Side-chain replacements in a minibinder against a Planctomycetaceae polyketide cyclase family protein

The site posed two chemical problems at once. A helical patch of methionine, leucine and phenylalanine offered nonpolar surface to bury, while nearby strands mixed valines with charged lysines and an exposed backbone. It belonged to a Planctomycetaceae protein of the polyketide cyclase / dehydrase and lipid transport family, of which the sequence used may be a single domain. All structures and binding outcomes described here were computed, and none was measured experimentally.

Target sequence: MLVGLPLRLDSLKSLPDSTLMAQFENELWLPCGVDALFEFLLRPANVQRISDPRLGLVFEQAPDVVNPGCIIAFKVQAYGVVQKLEHEITAVERPRLIVEEQIKGPMKAWRHEHHFEEHDQGVKMTDRVIFQPPGGMLGFLVKESTILDGLEDGFIHREQELRRLVSQGEIT

Starting binder: MRKKLTEEEKQEIADAMAEGRRNLVEAIRKYIENGLSDDDLEDVLNEMILFVLFAIRASRLLAQQ

Co-folded model of the target and the binder:
Amino acid sequence: MLVGLPLRLDSLKSLPDSTLMAQFENELWLPCGVDALFEFLLRPANVQRISDPRLGLVFEQAPDVVNPGCIIAFKVQAYGVVQKLEHEITAVERPRLIVEEQIKGPMKAWRHEHHFEEHDQGVKMTDRVIFQPPGGMLGFLVKESTILDGLEDGFIHREQELRRLVSQGEIT
Amino acid sequence: MRKKLTEEEKQEIADAMAEGRRNLVEAIRKYIENGLSDDDLEDVLNEMILFVLFAIRASRLLAQQ
């Protein structure tokens, strides 16, 4: 497997940001079972339920339950336009890990890792997003900080919805 | 004092504009080839909106030089 990006970055300037991915991390503690939370998040319909409605998340093609190798096609409203994305689910390791990676979409690279740790009184859920901002016209308009702010807002909303569902007994 | 754009930054704007024009043409071509579907029209609209937003921002930056 050849990694093609480093050579162009080396010739450009060898800047730290030209060879590094940006990262975002969100941590959430929920008083629920790890298996219940994990299985809840394997269902695209449930992910849609907890997404910020301003994102306008619509699945174009998704299975009822995701598995490794499946392709999820969806649309979101971001940065003034409708973004069309395809993500591959690259790992499902019950009950501790789900990984998805962009194969079509606005970023140069995007990987989202969902980590779950069982504890005596609940679950620690860590979302880690590793990405390279877009290029071209969109990259001129949308910088790393724009993306990080949007991720922060989106995960604030997601936390509120997950806590509500747990408190209502929908995730036990 | 306004930040002056380097020649590299000016070239990046030009390259982005050229790519944007190509993307718009391709979106229009697909729209026509696929029988004028609403989904393809959405792609044309998105490329047009993005191009307008980019052109406004780029024109302001270039005018400050």

The 65-residue binder engaged the target mainly through its second helix. There, binder residues D39, E42 and D43 formed salt bridges with the target's lysine pair, K75 and K84, while binder N46 and I49 lay against the strand carrying target V81 and V82. Binder L50, F51, F54, R57, A58 and L61, with I13 and A16 from helix 1, covered the patch around target M137 and F140. Each mutant was compared with the running best, initially this design, and all replacements were in the binder.

(1) E19M, E42R and L50F greatly reduced predicted binding. The mutant could not be placed reliably on the target, so only the former contacts could be interpreted. E42 had formed a salt bridge with target K75, and arginine probably turned that attraction into repulsion. L50 had rested against target M137 and L138, where a rigid ring may have fitted poorly, whereas E19 had only grazed target G136. The starting design was kept.

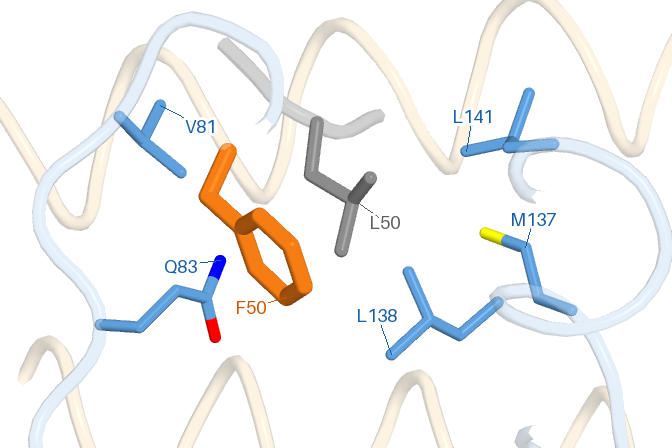
L50F is shown with the old side chain in gray, the new one in orange and target V81, Q83, M137, L138 and L141 in blue. Dashes in these pictures mark polar contacts in a single prediction; only those that persist from model to model count as bonds in the text.

(2) With G20N, D39N and A58V, predicted binding was essentially unchanged. N39 hydrogen-bonded to target K84 in place of the salt bridges to K75 and K84, but also removed a negative charge close to target E60. On helix 1, N20 and M17 came into contact with target M137, while binder positions 57, 58 and 61 lost their hold on target F140. Gains and losses may have cancelled, and the replacements were not retained.

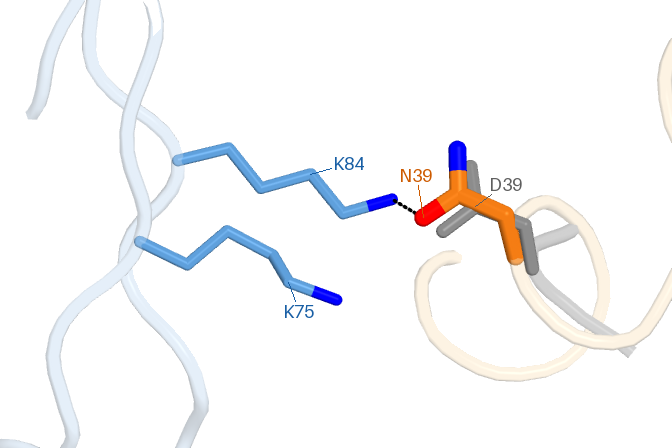
D39N is shown with target K75 and K84.

(3) Predicted affinity was far lower after E8N, N46E and L50F, and no dependable bound arrangement emerged. N46 had lain against target V81 and V82 and hydrogen-bonded to the V82 backbone. Glutamate is longer, charged and lacks the amide's hydrogen-bond donor, so it plausibly suited this strand badly. E8 had made no lasting contact, but L50F, shared with the first mutant, was an equally possible cause.

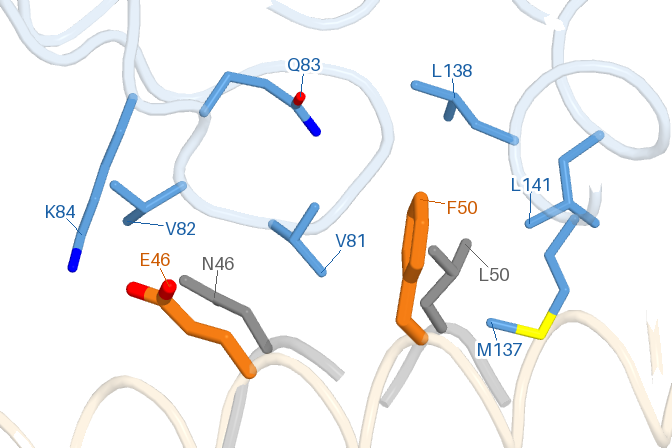
L50F and N46E are shown with target V81 to K84, M137, L138 and L141.

(4) I13K, E42T and R57E were predicted to weaken binding. The short T42 kept neither the salt bridge to target K75 nor the contact with V82. K13 still touched target F140, but brought a charge to a ring previously met by isoleucine. Position 57 shifted from target F140 to L141, and F140 gained binder A16 as a neighbor while losing L61. The lost ion pair and the more polar surroundings of the ring could both have contributed.

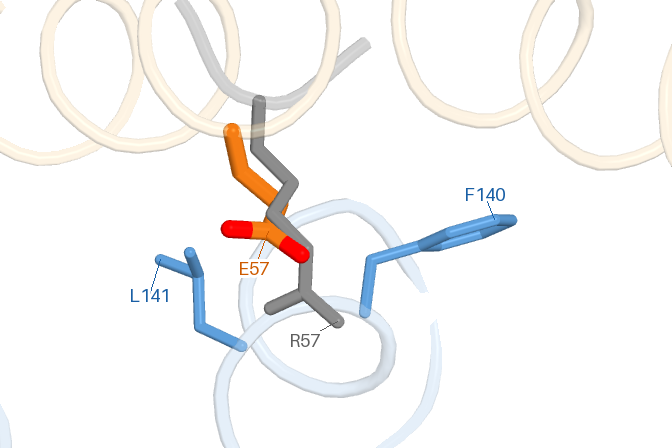
R57E is shown with target F140 and L141.

(5) The modelled interaction got stronger with N23E, I49T and L53M. L53 had scarcely reached target L141, whereas the longer, flexible M53 settled against both L141 and G80. T49 preserved the contact with target V81, E23 made no stable contact, and binder D39 no longer sat close to the like-charged target E60. The reach of methionine was a plausible explanation, although it was not tested alone. This mutant became the running best.

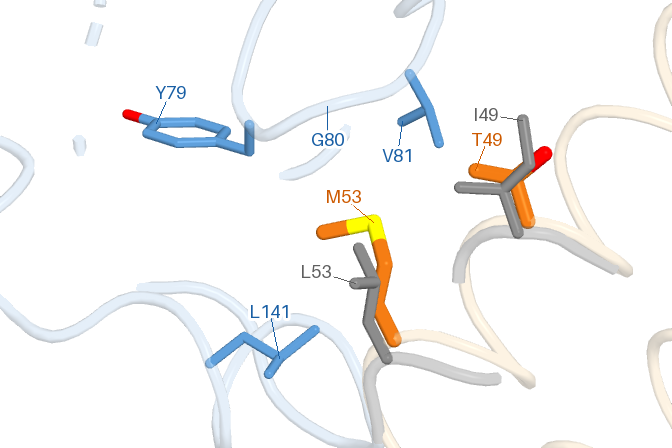
L53M and I49T are shown with target Y79, G80, V81 and L141.

(6) D39Y, D43E and L61R lowered predicted affinity. Y39 hydrogen-bonded to target K84 but could not reproduce the aspartate's salt bridge, while E43 kept its own bridge to that lysine. Further along helix 2, R61 and R57 were no longer in contact with target F140, and M53 left target G80. With losses at both ends of the interface, no single replacement could be blamed.

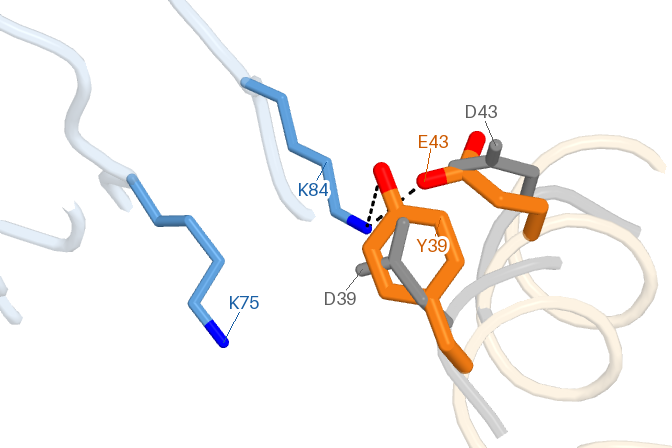
D39Y and D43E are shown with target K75 and K84.

(7) D39E, L50E and L61I reduced predicted binding. E50 stayed against target M137 but lost L138, and a carboxylate on this nonpolar patch was probably costly to strip of water. E39 disengaged from target K84 despite keeping its charge, and binder E42 lost its bridge to target K75. Target F140 lost binder positions 58 and 61, and its new contact with A16 and backbone hydrogen bond with R57 evidently did not compensate for these changes.

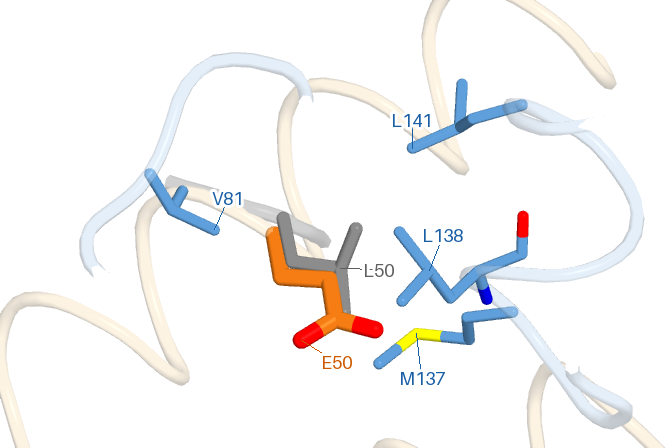
L50E is shown with target V81, M137, L138 and L141.

(8) After D39A, E42Y and D43F, the modelled interaction was much weaker. All three acidic side chains facing target K75 and K84 were gone, along with their salt bridges. Y42 lay against target V82, but A39 and F43 found no steady partner, and binder M53 lost target G80. The result suggested that nonpolar and aromatic surface could not substitute for complementary charge beside these lysines.

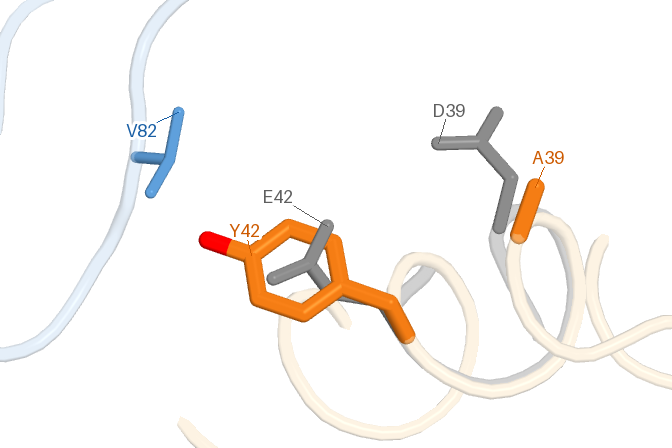
E42Y and D39A are shown with target V82, with the old binder superimposed on the new pose.

(9) A16I, R21L and S37T improved predicted binding. I16 touched target G136 and M137 just as alanine had, and its larger nonpolar side chain may have covered them more fully. Neither L21 in helix 1 nor T37 in the loop engaged the target, and binder M53 lost its contact with target G80, so the contacts alone did not explain the gain. All three replacements were carried into the running best.

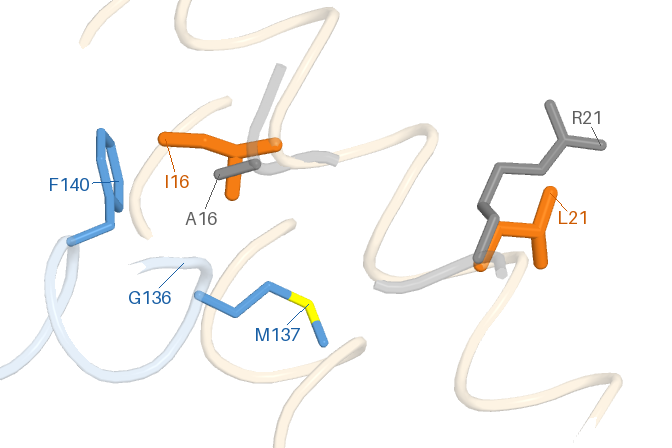
A16I and R21L are shown with target G136, M137 and F140.

(10) R22Q, L36M and A55M left predicted affinity about where it was. None of these positions, in helix 1, the loop and helix 2 respectively, had a persistent target contact before or after replacement. Binder L61 slipped off target F140 without an evident cost. The running best stayed as it was.

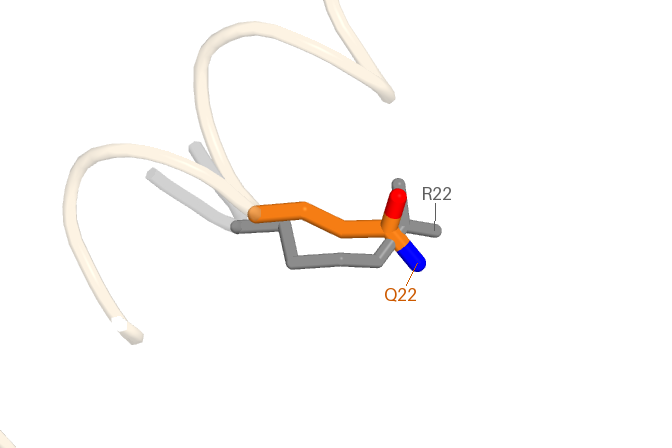
R22Q is shown with no target residue near enough to be drawn.

(11) I16M, G20V and F51L were predicted to weaken binding severely, and the mutant's placement was uncertain. All three positions had bordered target M137, with I16 and F51 pressed against it and G20 just within reach. Reshaping them together may have spoiled the fit around this methionine. Asparagine had been accommodated at position 20 in mutant 2, so a strict need for glycine was unlikely.

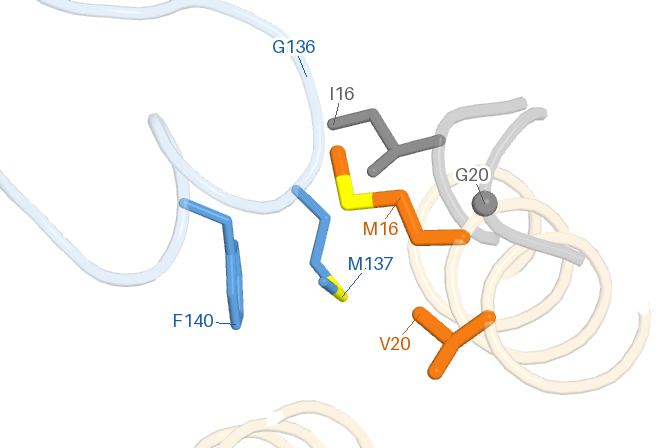
I16M and G20V are shown with target G136, M137 and F140.

(12) With I13L, F54L and L61E, predicted affinity fell sharply, and no trustworthy complex was obtained. Each original residue had contacted target F140, and F54 had also reached M137. Losing the aromatic ring that spanned both was a likely contributor, although the altered branching at position 13 and the new charge at 61 could not be excluded.

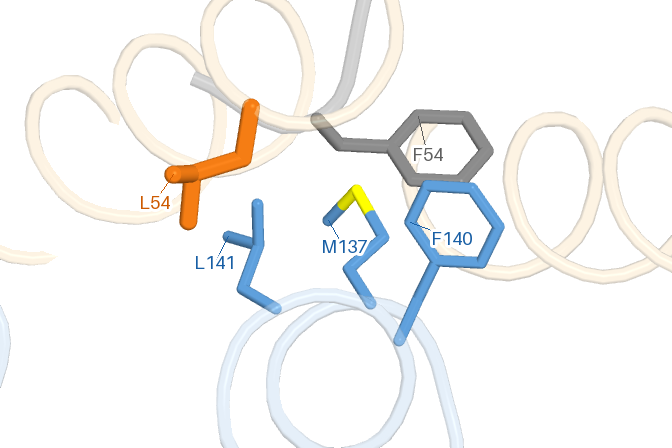
F54L is shown with target M137, F140 and L141, with the mutant superimposed on the earlier design's pose.

(13) I16K, E23G and D43E caused a large reduction in predicted binding. K16 left target G136 and M137 for F140, suggesting that a charged side chain did not suit the space isoleucine had filled. E43 only brushed target K84, although it had kept the salt bridge in mutant 6, and G23 may have destabilized helix 1. Binder A58 lost target F140, while M53 regained target G80.

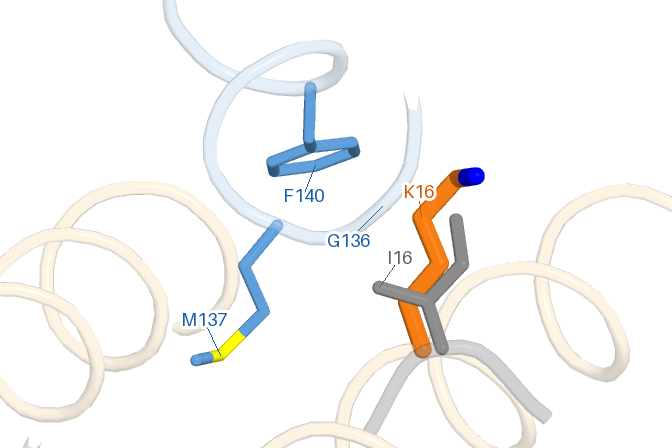
I16K is shown with target G136, M137 and F140.

(14) Predicted affinity was higher with I32S, L45I and R57K. K57 lay along target F140 and L141, as arginine had, and added a hydrogen bond to the F140 backbone. Lysine may have suited this spot by offering a hydrocarbon stem to the side chains and a polar tip to the main chain. S32 and I45 made no regular target contact, though indirect effects remained possible, and binder L61 lost target F140. The mutant became the running best.

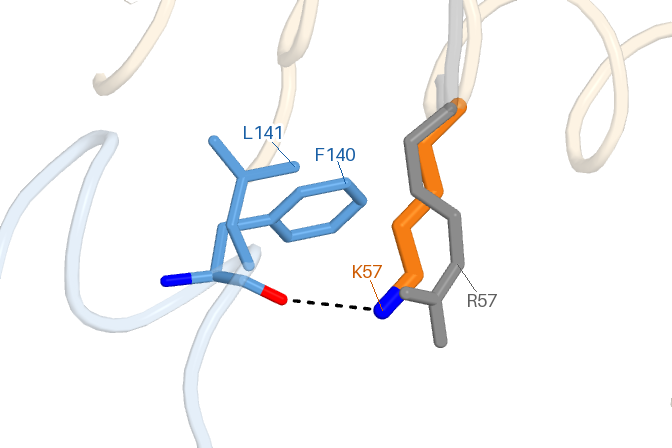
R57K is shown with target F140 and L141.

(15) D39N, N46S and L50F made the modelled interaction weaker. N39 hydrogen-bonded to target K84 but lost the salt bridges to both lysines. The smaller S46 kept the hydrogen bond to the target V82 backbone but no longer packed against that residue, and F50 exchanged target M137 for V81 while retaining L138. Since D39N had appeared in the neutral mutant 2, the other replacements seemed likelier causes, though the backgrounds differed.

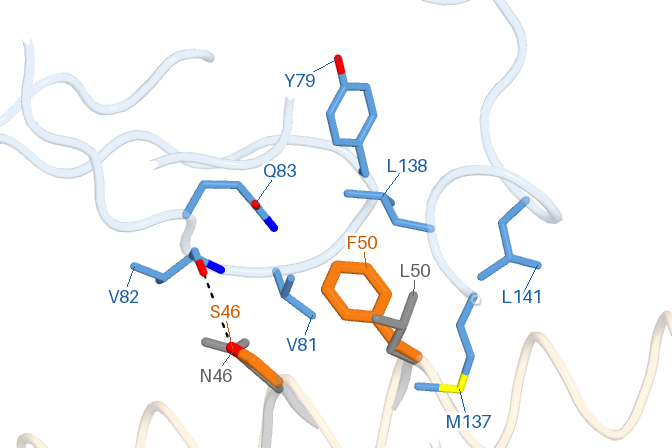
L50F and N46S are shown with target residues including V81, V82, M137 and L138, with the old binder superimposed on the new pose.

(16) G20W, E42W and K57R gave a far lower predicted affinity, with no well-defined binding mode. W42 removed a carboxylate that had bridged target K75 and K84, and W20 placed a very bulky ring where glycine had skimmed target M137. K57R removed the lysine that had bonded to the target F140 backbone, but arginine had served in earlier running bests, so the tryptophans were the more probable causes.

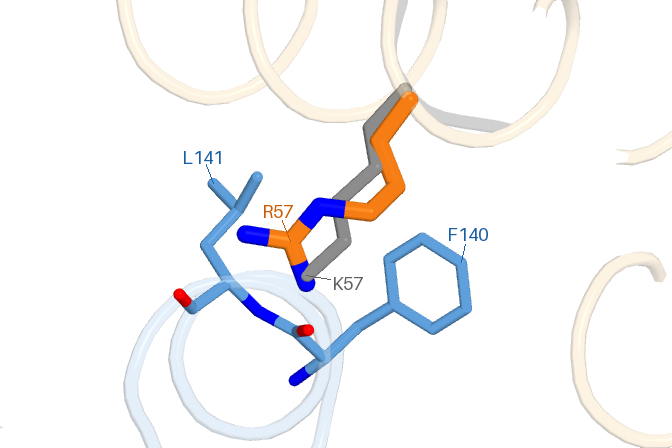
K57R is shown with target F140 and L141, with the mutant superimposed on the earlier design's pose.

The best design overall was mutant 14, which carried A16I, R21L, N23E, I32S, S37T, L45I, I49T, L53M and R57K. Its predicted binding was greatly improved over the start, and its interface was modelled with confidence.

Final binder: MRKKLTEEEKQEIADIMAEGLRELVEAIRKYSENGLTDDDLEDVINEMTLFVMFAIKASRLLAQQ

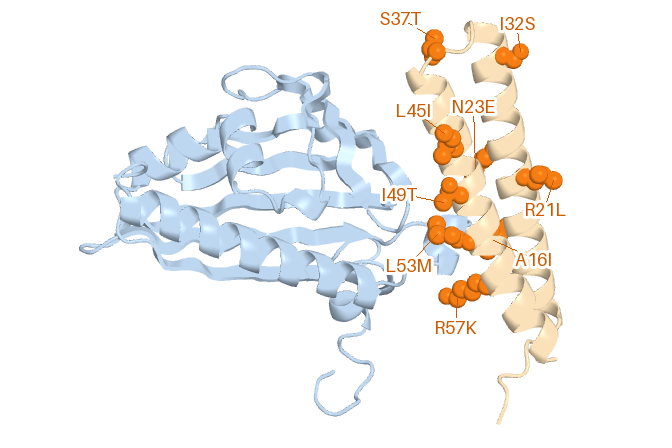
The final complex is shown with the target in pale blue, the binder in pale orange and the side chains that differ from the start as orange spheres.

Because replacements always came in groups, the preferences of this target were inferred rather than isolated. Opposite target K75 and K84, the predictions favored the binder's acidic cluster of D39, E42 and D43. Every mutant that replaced E42 or D43 fared worse, whereas a neutral amide at 39 was tolerated once. Along target V81 and V82, they favored asparagine at binder position 46, which combined packing with a backbone hydrogen bond, and accepted isoleucine or threonine at 49.

Over target M137, L138, F140 and L141, the predictions favored closely fitted nonpolar side chains: binder I13, I16, L50, F51, M53 and F54, edged by K57 with its bond to the target backbone. The L61 contact appeared dispensable. The changes to avoid, each associated with weaker predicted binding, were charges at binder positions 13, 16, 46 or 50, phenylalanine at 50, leucine in place of the rings at 51 or 54, valine or tryptophan at 20, and removal of the acidic cluster.